Designing a nanobody against enamine deaminase RidA

This site on enamine deaminase RidA, from the Bacteroidota/Chlorobiota group, poses a problem of mixed chemistry. Its helices place greasy side chains among charged ones, and an adjoining loop is rich in polar groups. A binder must cover this surface while making up for the water it strips away. All structures and binding outcomes here come from computation, not measurement.

The target sequence is: MRIIQTENMLAPNGHYSQCIEHNGILYLSGQLPIDPQTKTIPRTISEQTILVLKNIASILHEAGSDKNNVLQGRIYIPSIKLWDEVNTVYSKFFGTHQPVRCIIPTNELHYGALIEIEVTAILKP

The starting nanobody is: QLQLVESGGGLVQAGGSMRLSCAASRNIENYSMGWHRQAPGKQRELVAKIWWFYDEYADSVKGRFTISRDNTKNTVYLQMNSLKVEDTAVYYCAARYVTDDRTYWGQGTQVTVSS

Predicted complex (target, then binder):
Amino acid sequence: MRIIQTENMLAPNGHYSQCIEHNGILYLSGQLPIDPQTKTIPRTISEQTILVLKNIASILHEAGSDKNNVLQGRIYIPSIKLWDEVNTVYSKFFGTHQPVRCIIPTNELHYGALIEIEVTAILKP
Amino acid sequence: QLQLVESGGGLVQAGGSMRLSCAASRNIENYSMGWHRQAPGKQRELVAKIWWFYDEYADSVKGRFTISRDNTKNTVYLQMNSLKVEDTAVYYCAARYVTDDRTYWGQGTQVTVSS
């Protein structure tokens, strides 16, 4: 088991790891749309989705992976009404790669975020 | 302060191609970068914008224009193909840091498409 923490991302603020690798499988904690430099959240759902996916891509890169090696995505949104805008960004990010996916309407997310995404991935071959 | 300088404009015949460049005074990785245009007597309109993997285009330019960026040169490009007389305008580079409301504008570059 290998614990992965990127220098360019927010350190975990609580009892969790940013990423764990075991047997070539990467388990990423849920990512919020927080800019690591300013510690703030963009205003729009589209910008938040882009930033969450950027944060995930940074963690994957540090771990020796990339977006084409994501197996599963879980998408948490406080209103299903946000889904169409989320999906436009999400599908463009992955392109022809289609991880298994679950969309979970929730109550409020931390810090007033409109989206949180959790992924599981594999190391690049 | 972020400063933006456009270049590459000029005169081109309809059906031709042109590439605009926008040089930024700072790293643009975390900026939403865009091109807007304003024809005489018309309102400024978005042409294209890009942030990292995500780009979008005005319907009038889809399939003809491509926005791209080179973060190592702090530069954004607009490749314009199959130009039409209707594309004649002053083209402005715009930048906004993604968690900020402030937009920075360049001074603009004239693009003139002759028939």

Numbering runs sequentially along each chain and follows no antibody scheme. Every edit is made to the binder, in one of its three binding loops, CDR1 to CDR3. Each variant is built on and compared with the best design so far, called the reference.

In CDR3, R96 forms a salt bridge with E47 on a target helix. Suppose R96D were present. Would the nanobody become a poorer binder? Yes, a far poorer one, by prediction. No reliable binding pose emerges, probably because reversing the charge turns attraction into repulsion.

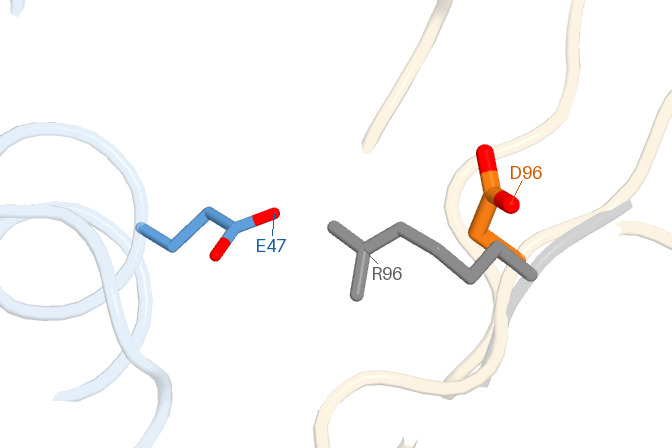
R96D is laid onto the earlier design's pose near target E47, with the old side chain gray, the new one orange and the target blue. Only one of the repeated predictions is pictured each time, with dashes for its possible hydrogen bonds; some don't hold up in repeat predictions, and the text doesn't count them.

W52 in CDR2 rests against the target's helical residues L53, K54, A57 and F93. Would W52D tighten or loosen the grip? Tighten it, in the model, and this variant becomes the reference. Aspartate touches only target K54. A small acid may suit that lysine's surroundings better than a bulky ring, although no salt bridge appears.

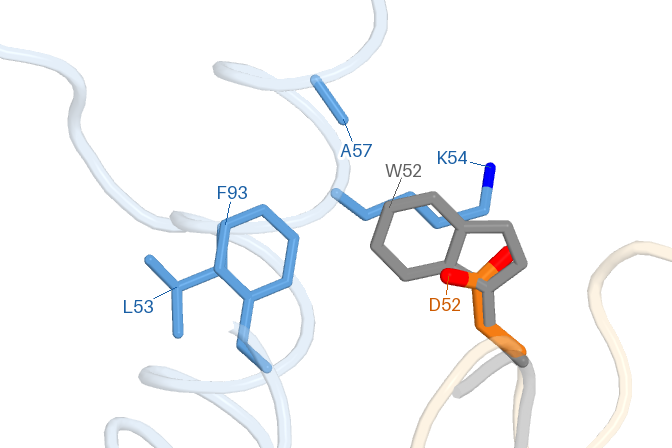
W52D is shown with target L53, K54, A57 and F93.

Next door, binder F53 nestles among target I50, L53, V89, K92 and F93. Would F53G help or hurt the interaction? It is predicted to hurt badly. The nanobody can no longer be placed with confidence. Losing the ring likely leaves a hydrophobic patch uncovered, and glycine may also slacken the loop.

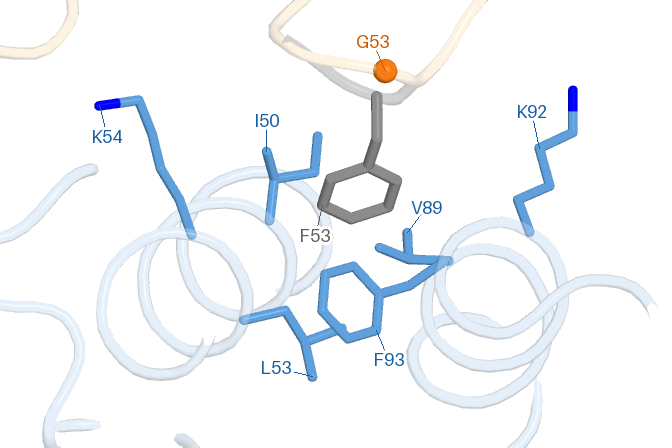
F53G is laid onto the earlier design's pose beside target I50, L53, K54, V89, K92 and F93.

T99 in CDR3 hydrogen-bonds to T38 and T40 of the target loop and lies against T40, I41 and P42. With T99A, would this be a poorer binder? Yes, the model expects so. Alanine only grazes target T38 and T40, and binder Y97 loses its hydrogen bonds to target D35 and Q37. Threonine may therefore steady its neighbours too.

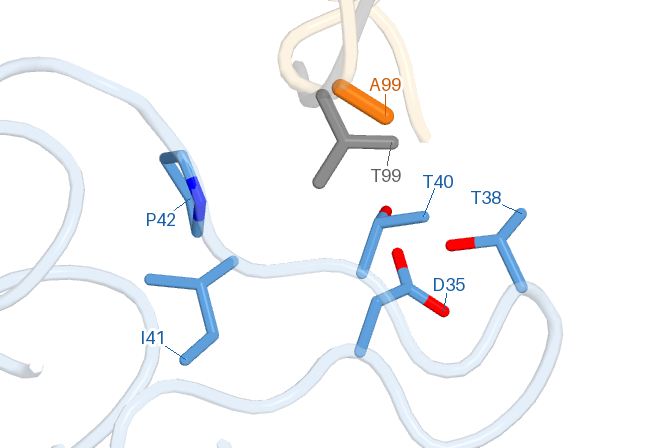
T99A is shown with target D35, T38, T40, I41 and P42.

The reference's D52 leans on target K54. Would D52P tighten or loosen the grip? Loosen it greatly, the prediction says, leaving no convincing pose. Proline removes the charge and restricts the backbone, either of which could unsettle CDR2.

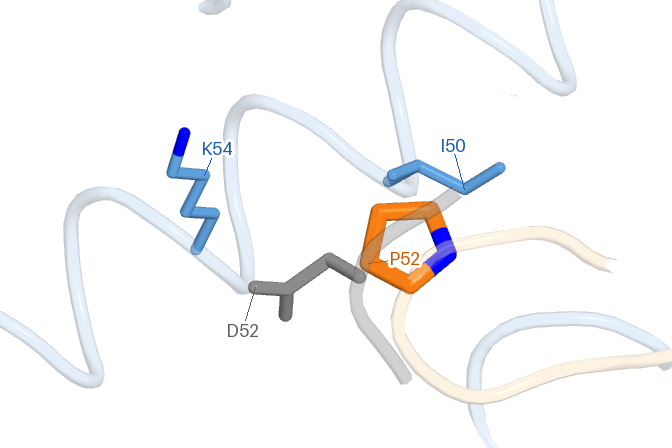
D52P is shown with target I50 and K54.

D55 in CDR2 holds target K92 through a salt bridge and a backbone hydrogen bond. Would D55Q help or hurt? Hurt, as computed. The backbone bond survives, but a neutral amide cannot form the salt bridge, which likely explains the decline.

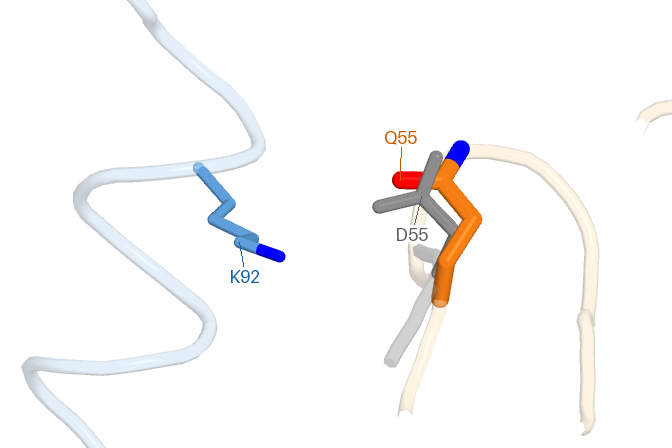
D55Q is shown with target K92.

Suppose instead that D55E replaced this aspartate, with its two links to target K92. Would the binder be poorer? Yes, predicted binding falls. Only the backbone bond remains, and binder Y97 loses its hydrogen bond to target Q37. The charge is unchanged, so the extra carbon probably puts it in the wrong place.

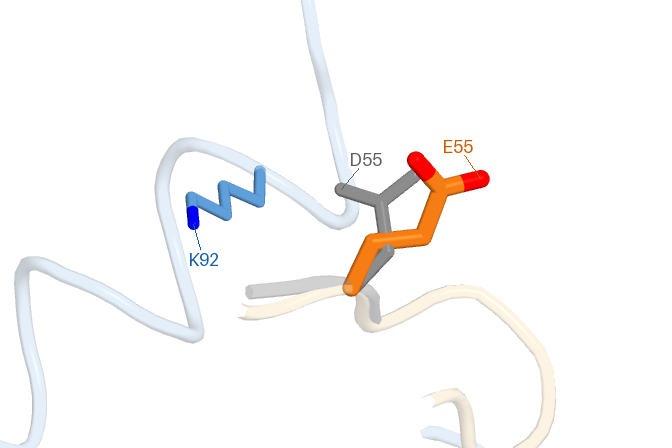
D55E is shown with target K92.

Y54 in CDR2 covers I50, V89 and K92 on the target helices. Would Y54M tighten or loosen the grip? The modelled grip loosens sharply. Methionine reaches the same residues, but binder D55 loses its backbone hydrogen bond to target K92. A flexible chain may not brace this region as a flat ring does.

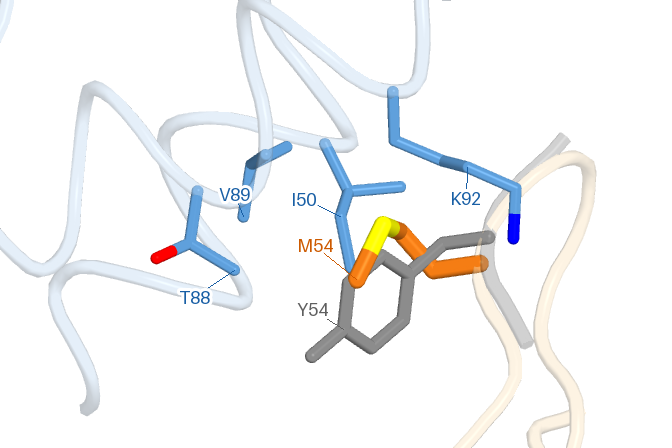
Y54M is shown with target I50, T88, V89 and K92.

Binder R96 still pairs with target E47. Would R96H help or hurt the interaction? It is expected to hurt. Histidine scarcely reaches the glutamate. Shorter and mostly neutral, it presumably gives up the attraction without adding the repulsion that aspartate would bring.

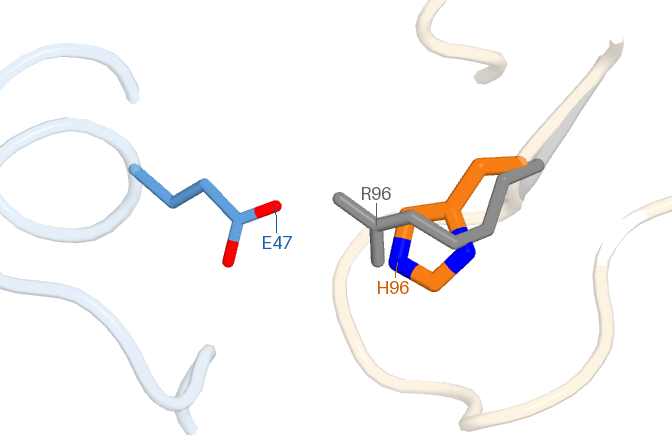
R96H is shown with target E47.

Y97 in CDR3 hydrogen-bonds to target D35 and Q37 while resting on D35 and T38. Suppose Y97E were present. Would binding suffer? Yes, severely in the prediction, which finds no dependable pose. The likely causes are the missing ring and a new negative charge near target D35.

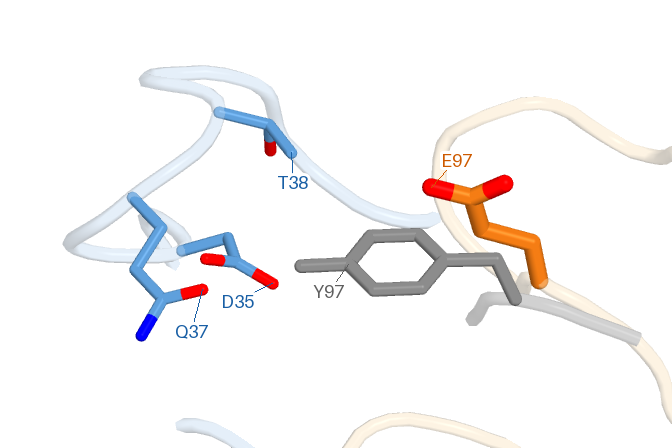
Y97E is shown with target D35, Q37 and T38.

D101 in CDR3 makes a salt bridge with R43 of the target loop. Would D101W tighten or loosen the grip? Loosen it, by computation. Tryptophan only brushes the arginine, and binder N30 and Y97 lose their hydrogen bonds to the loop. A new salt bridge between binder D52 and target K54 apparently cannot repay those losses.

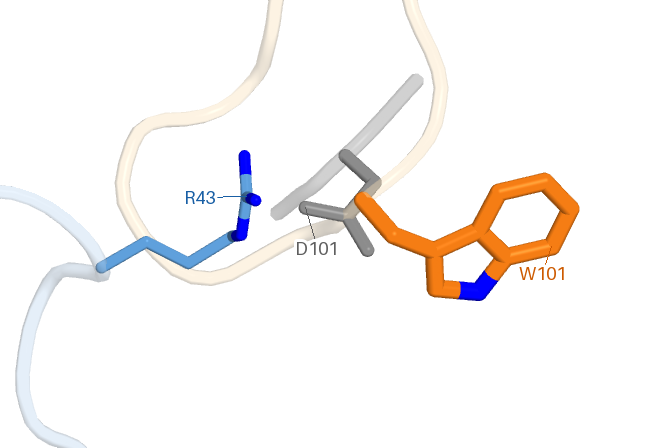
D101W is shown with target R43.

N30 in CDR1 hydrogen-bonds to target Q37. Would N30D help or hurt? Hurt, according to the model. Yet aspartate keeps that bond and adds a salt bridge to target K54, so the contacts do not explain the result.

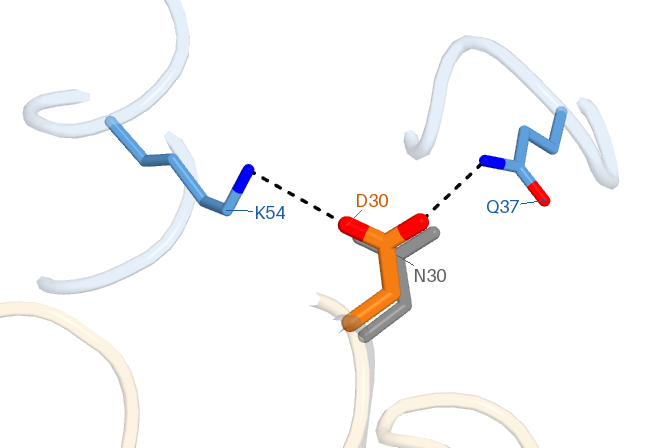
N30D is shown with target Q37 and K54.

Suppose Y54L replaced the binder tyrosine that lies over target I50, V89 and K92. Would the nanobody bind more poorly? Yes, much more poorly, by prediction, with no trustworthy pose. Taken with the methionine variant, this suggests that greasiness alone is insufficient and that tyrosine's shape or hydroxyl matters.

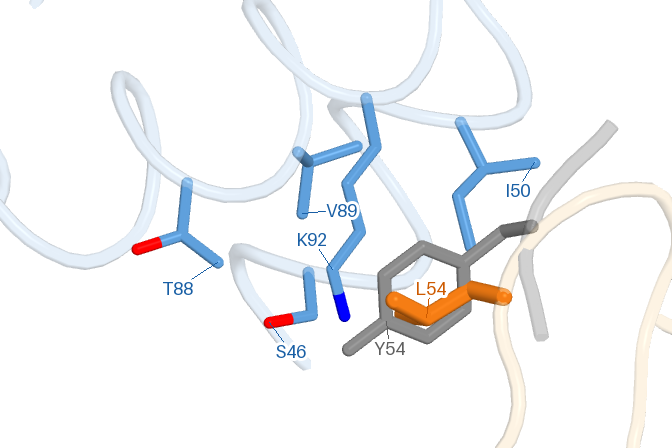
Y54L is shown with target S46, I50, T88, V89 and K92.

W51 in CDR2 presses against E47, I50 and L51 on a target helix. Would W51F tighten or loosen the grip? The predicted grip tightens, and W51F joins W52D in the reference. Phenylalanine keeps target I50 and L51 and leaves E47, while binder V98 gains contact with target P42. The smaller ring may let CDR3 settle closer.

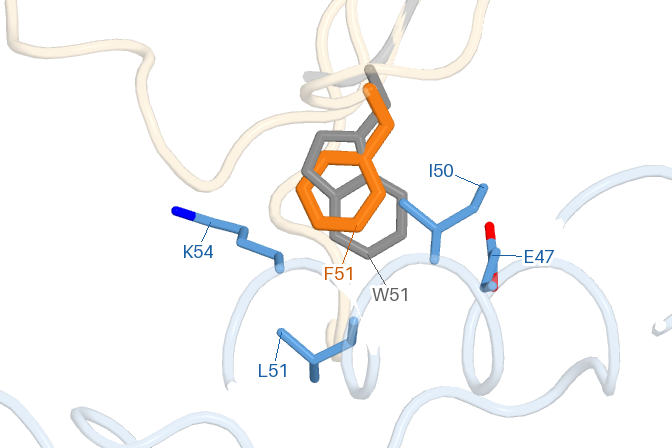
W51F is shown with target E47, I50, L51 and K54.

Binder T99 retains its hydrogen bonds to target T38 and T40 and its contact with T40, I41 and P42. Would T99F help or hurt? Neither, really, in the model, so the reference keeps threonine. The ring lies against target D35, T40, I41 and P42. Binder V98 gains a backbone hydrogen bond with target R43 and binder F51 reaches target E47, but binder Y97 loses its hold on target D35 and T38. Gains and losses seem to cancel.

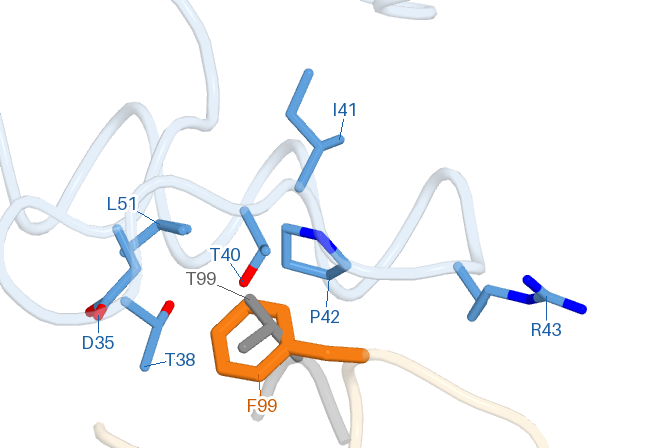
T99F is shown with target D35, T38, T40, I41, P42, R43 and L51.

S32 in CDR1 has no consistent contact with the target. Suppose S32V were present. Would this be a poorer binder? No, it is predicted to be a better one, and the edit enters the reference. Valine only skims target E47, too little to explain the gain. It might instead support the binder's own loops.

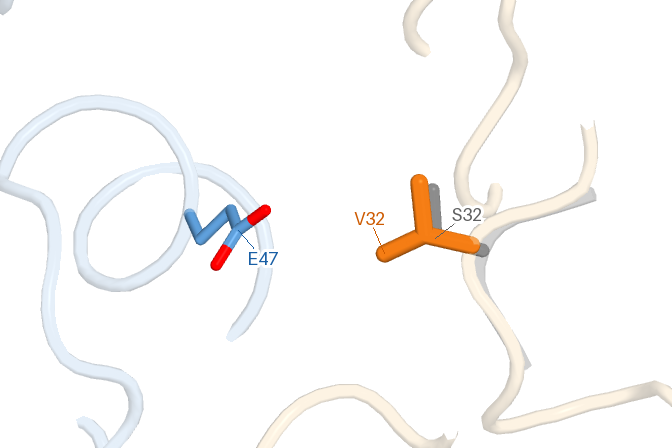
S32V is shown with target E47.

Binder D52 still sits against target K54. Would D52T tighten or loosen the grip? Loosen it considerably, as computed. Threonine also touches the lysine, and binder D101 gains packing against target R43, so the contacts offer no clear cause. Loss of the negative charge near the lysine is one possibility.

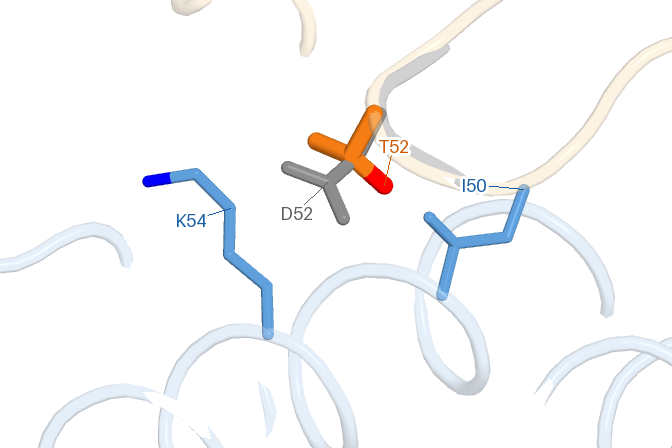
D52T is shown with target I50 and K54.

T99V puts a methyl in place of the hydroxyl on the binder threonine that bonds to target T38 and T40. Would it help or hurt? The calculation says hurt. Valine touches target T38, T40, I41 and P42 without hydrogen bonds, and binder N30 loses its bond to target Q37. A side chain this small seems to need the hydroxyl.

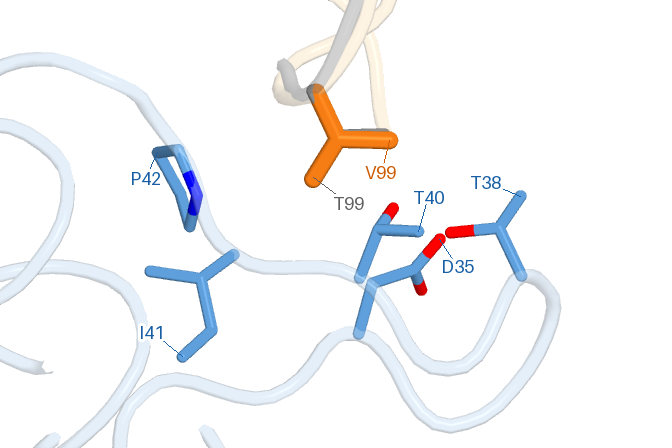
T99V is shown with target D35, T38, T40, I41 and P42.

V98 in CDR3 touches P42 of the target loop. With V98L, would the nanobody be a poorer binder? Yes, in the prediction. Leucine extends to target E47 and L51 as well, and binder F51 meets target K54, but binder Y97 loses its hydrogen bond to target Q37. The added bulk may nudge CDR3 out of position.

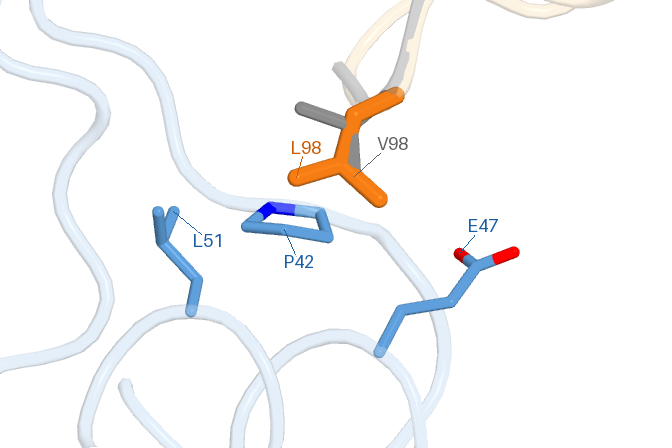
V98L is shown with target P42, E47 and L51.

The best design overall carries S32V, W51F and W52D. It is predicted to bind far better than the start, although its modelled interface is only moderately certain.

Its sequence is: QLQLVESGGGLVQAGGSMRLSCAASRNIENYVMGWHRQAPGKQRELVAKIFDFYDEYADSVKGRFTISRDNTKNTVYLQMNSLKVEDTAVYYCAARYVTDDRTYWGQGTQVTVSS

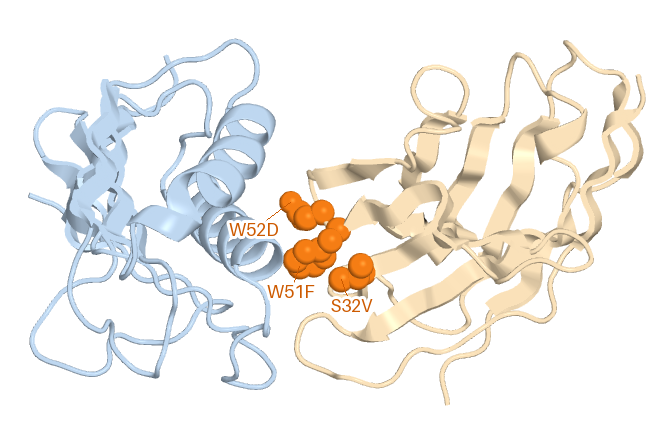
The whole final complex shows the target in pale blue and the binder in pale orange, with orange spheres for side chains that differ from the start.

Against the target helices, the predictions favor an aromatic CDR2. Binder F53 and Y54 cover the patch around target I50, V89 and K92, and phenylalanine is preferred to tryptophan at binder position 51. Around these rings they favor well-placed charges: binder D52 beside target K54, binder D55 paired with target K92, and binder R96 paired with target E47. The final model also pairs binder E29 with target K54, though no variant tests this.

Along the target loop, the predictions favor hydrogen bonds from binder N30, Y97 and T99, with phenylalanine an even trade at 99. Valine suits binder positions 32 and 98. Aspartate is preferred to tryptophan at 101, although its salt bridge is absent from the final model.

The changes to avoid most, by prediction, are removing the rings at binder positions 53, 54 and 97, reversing the charge at 96, and putting proline or threonine at 52. Even a swap that preserves charge or adds contacts can weaken modelled binding, so each edit is best judged together with its effects on the rest of the interface.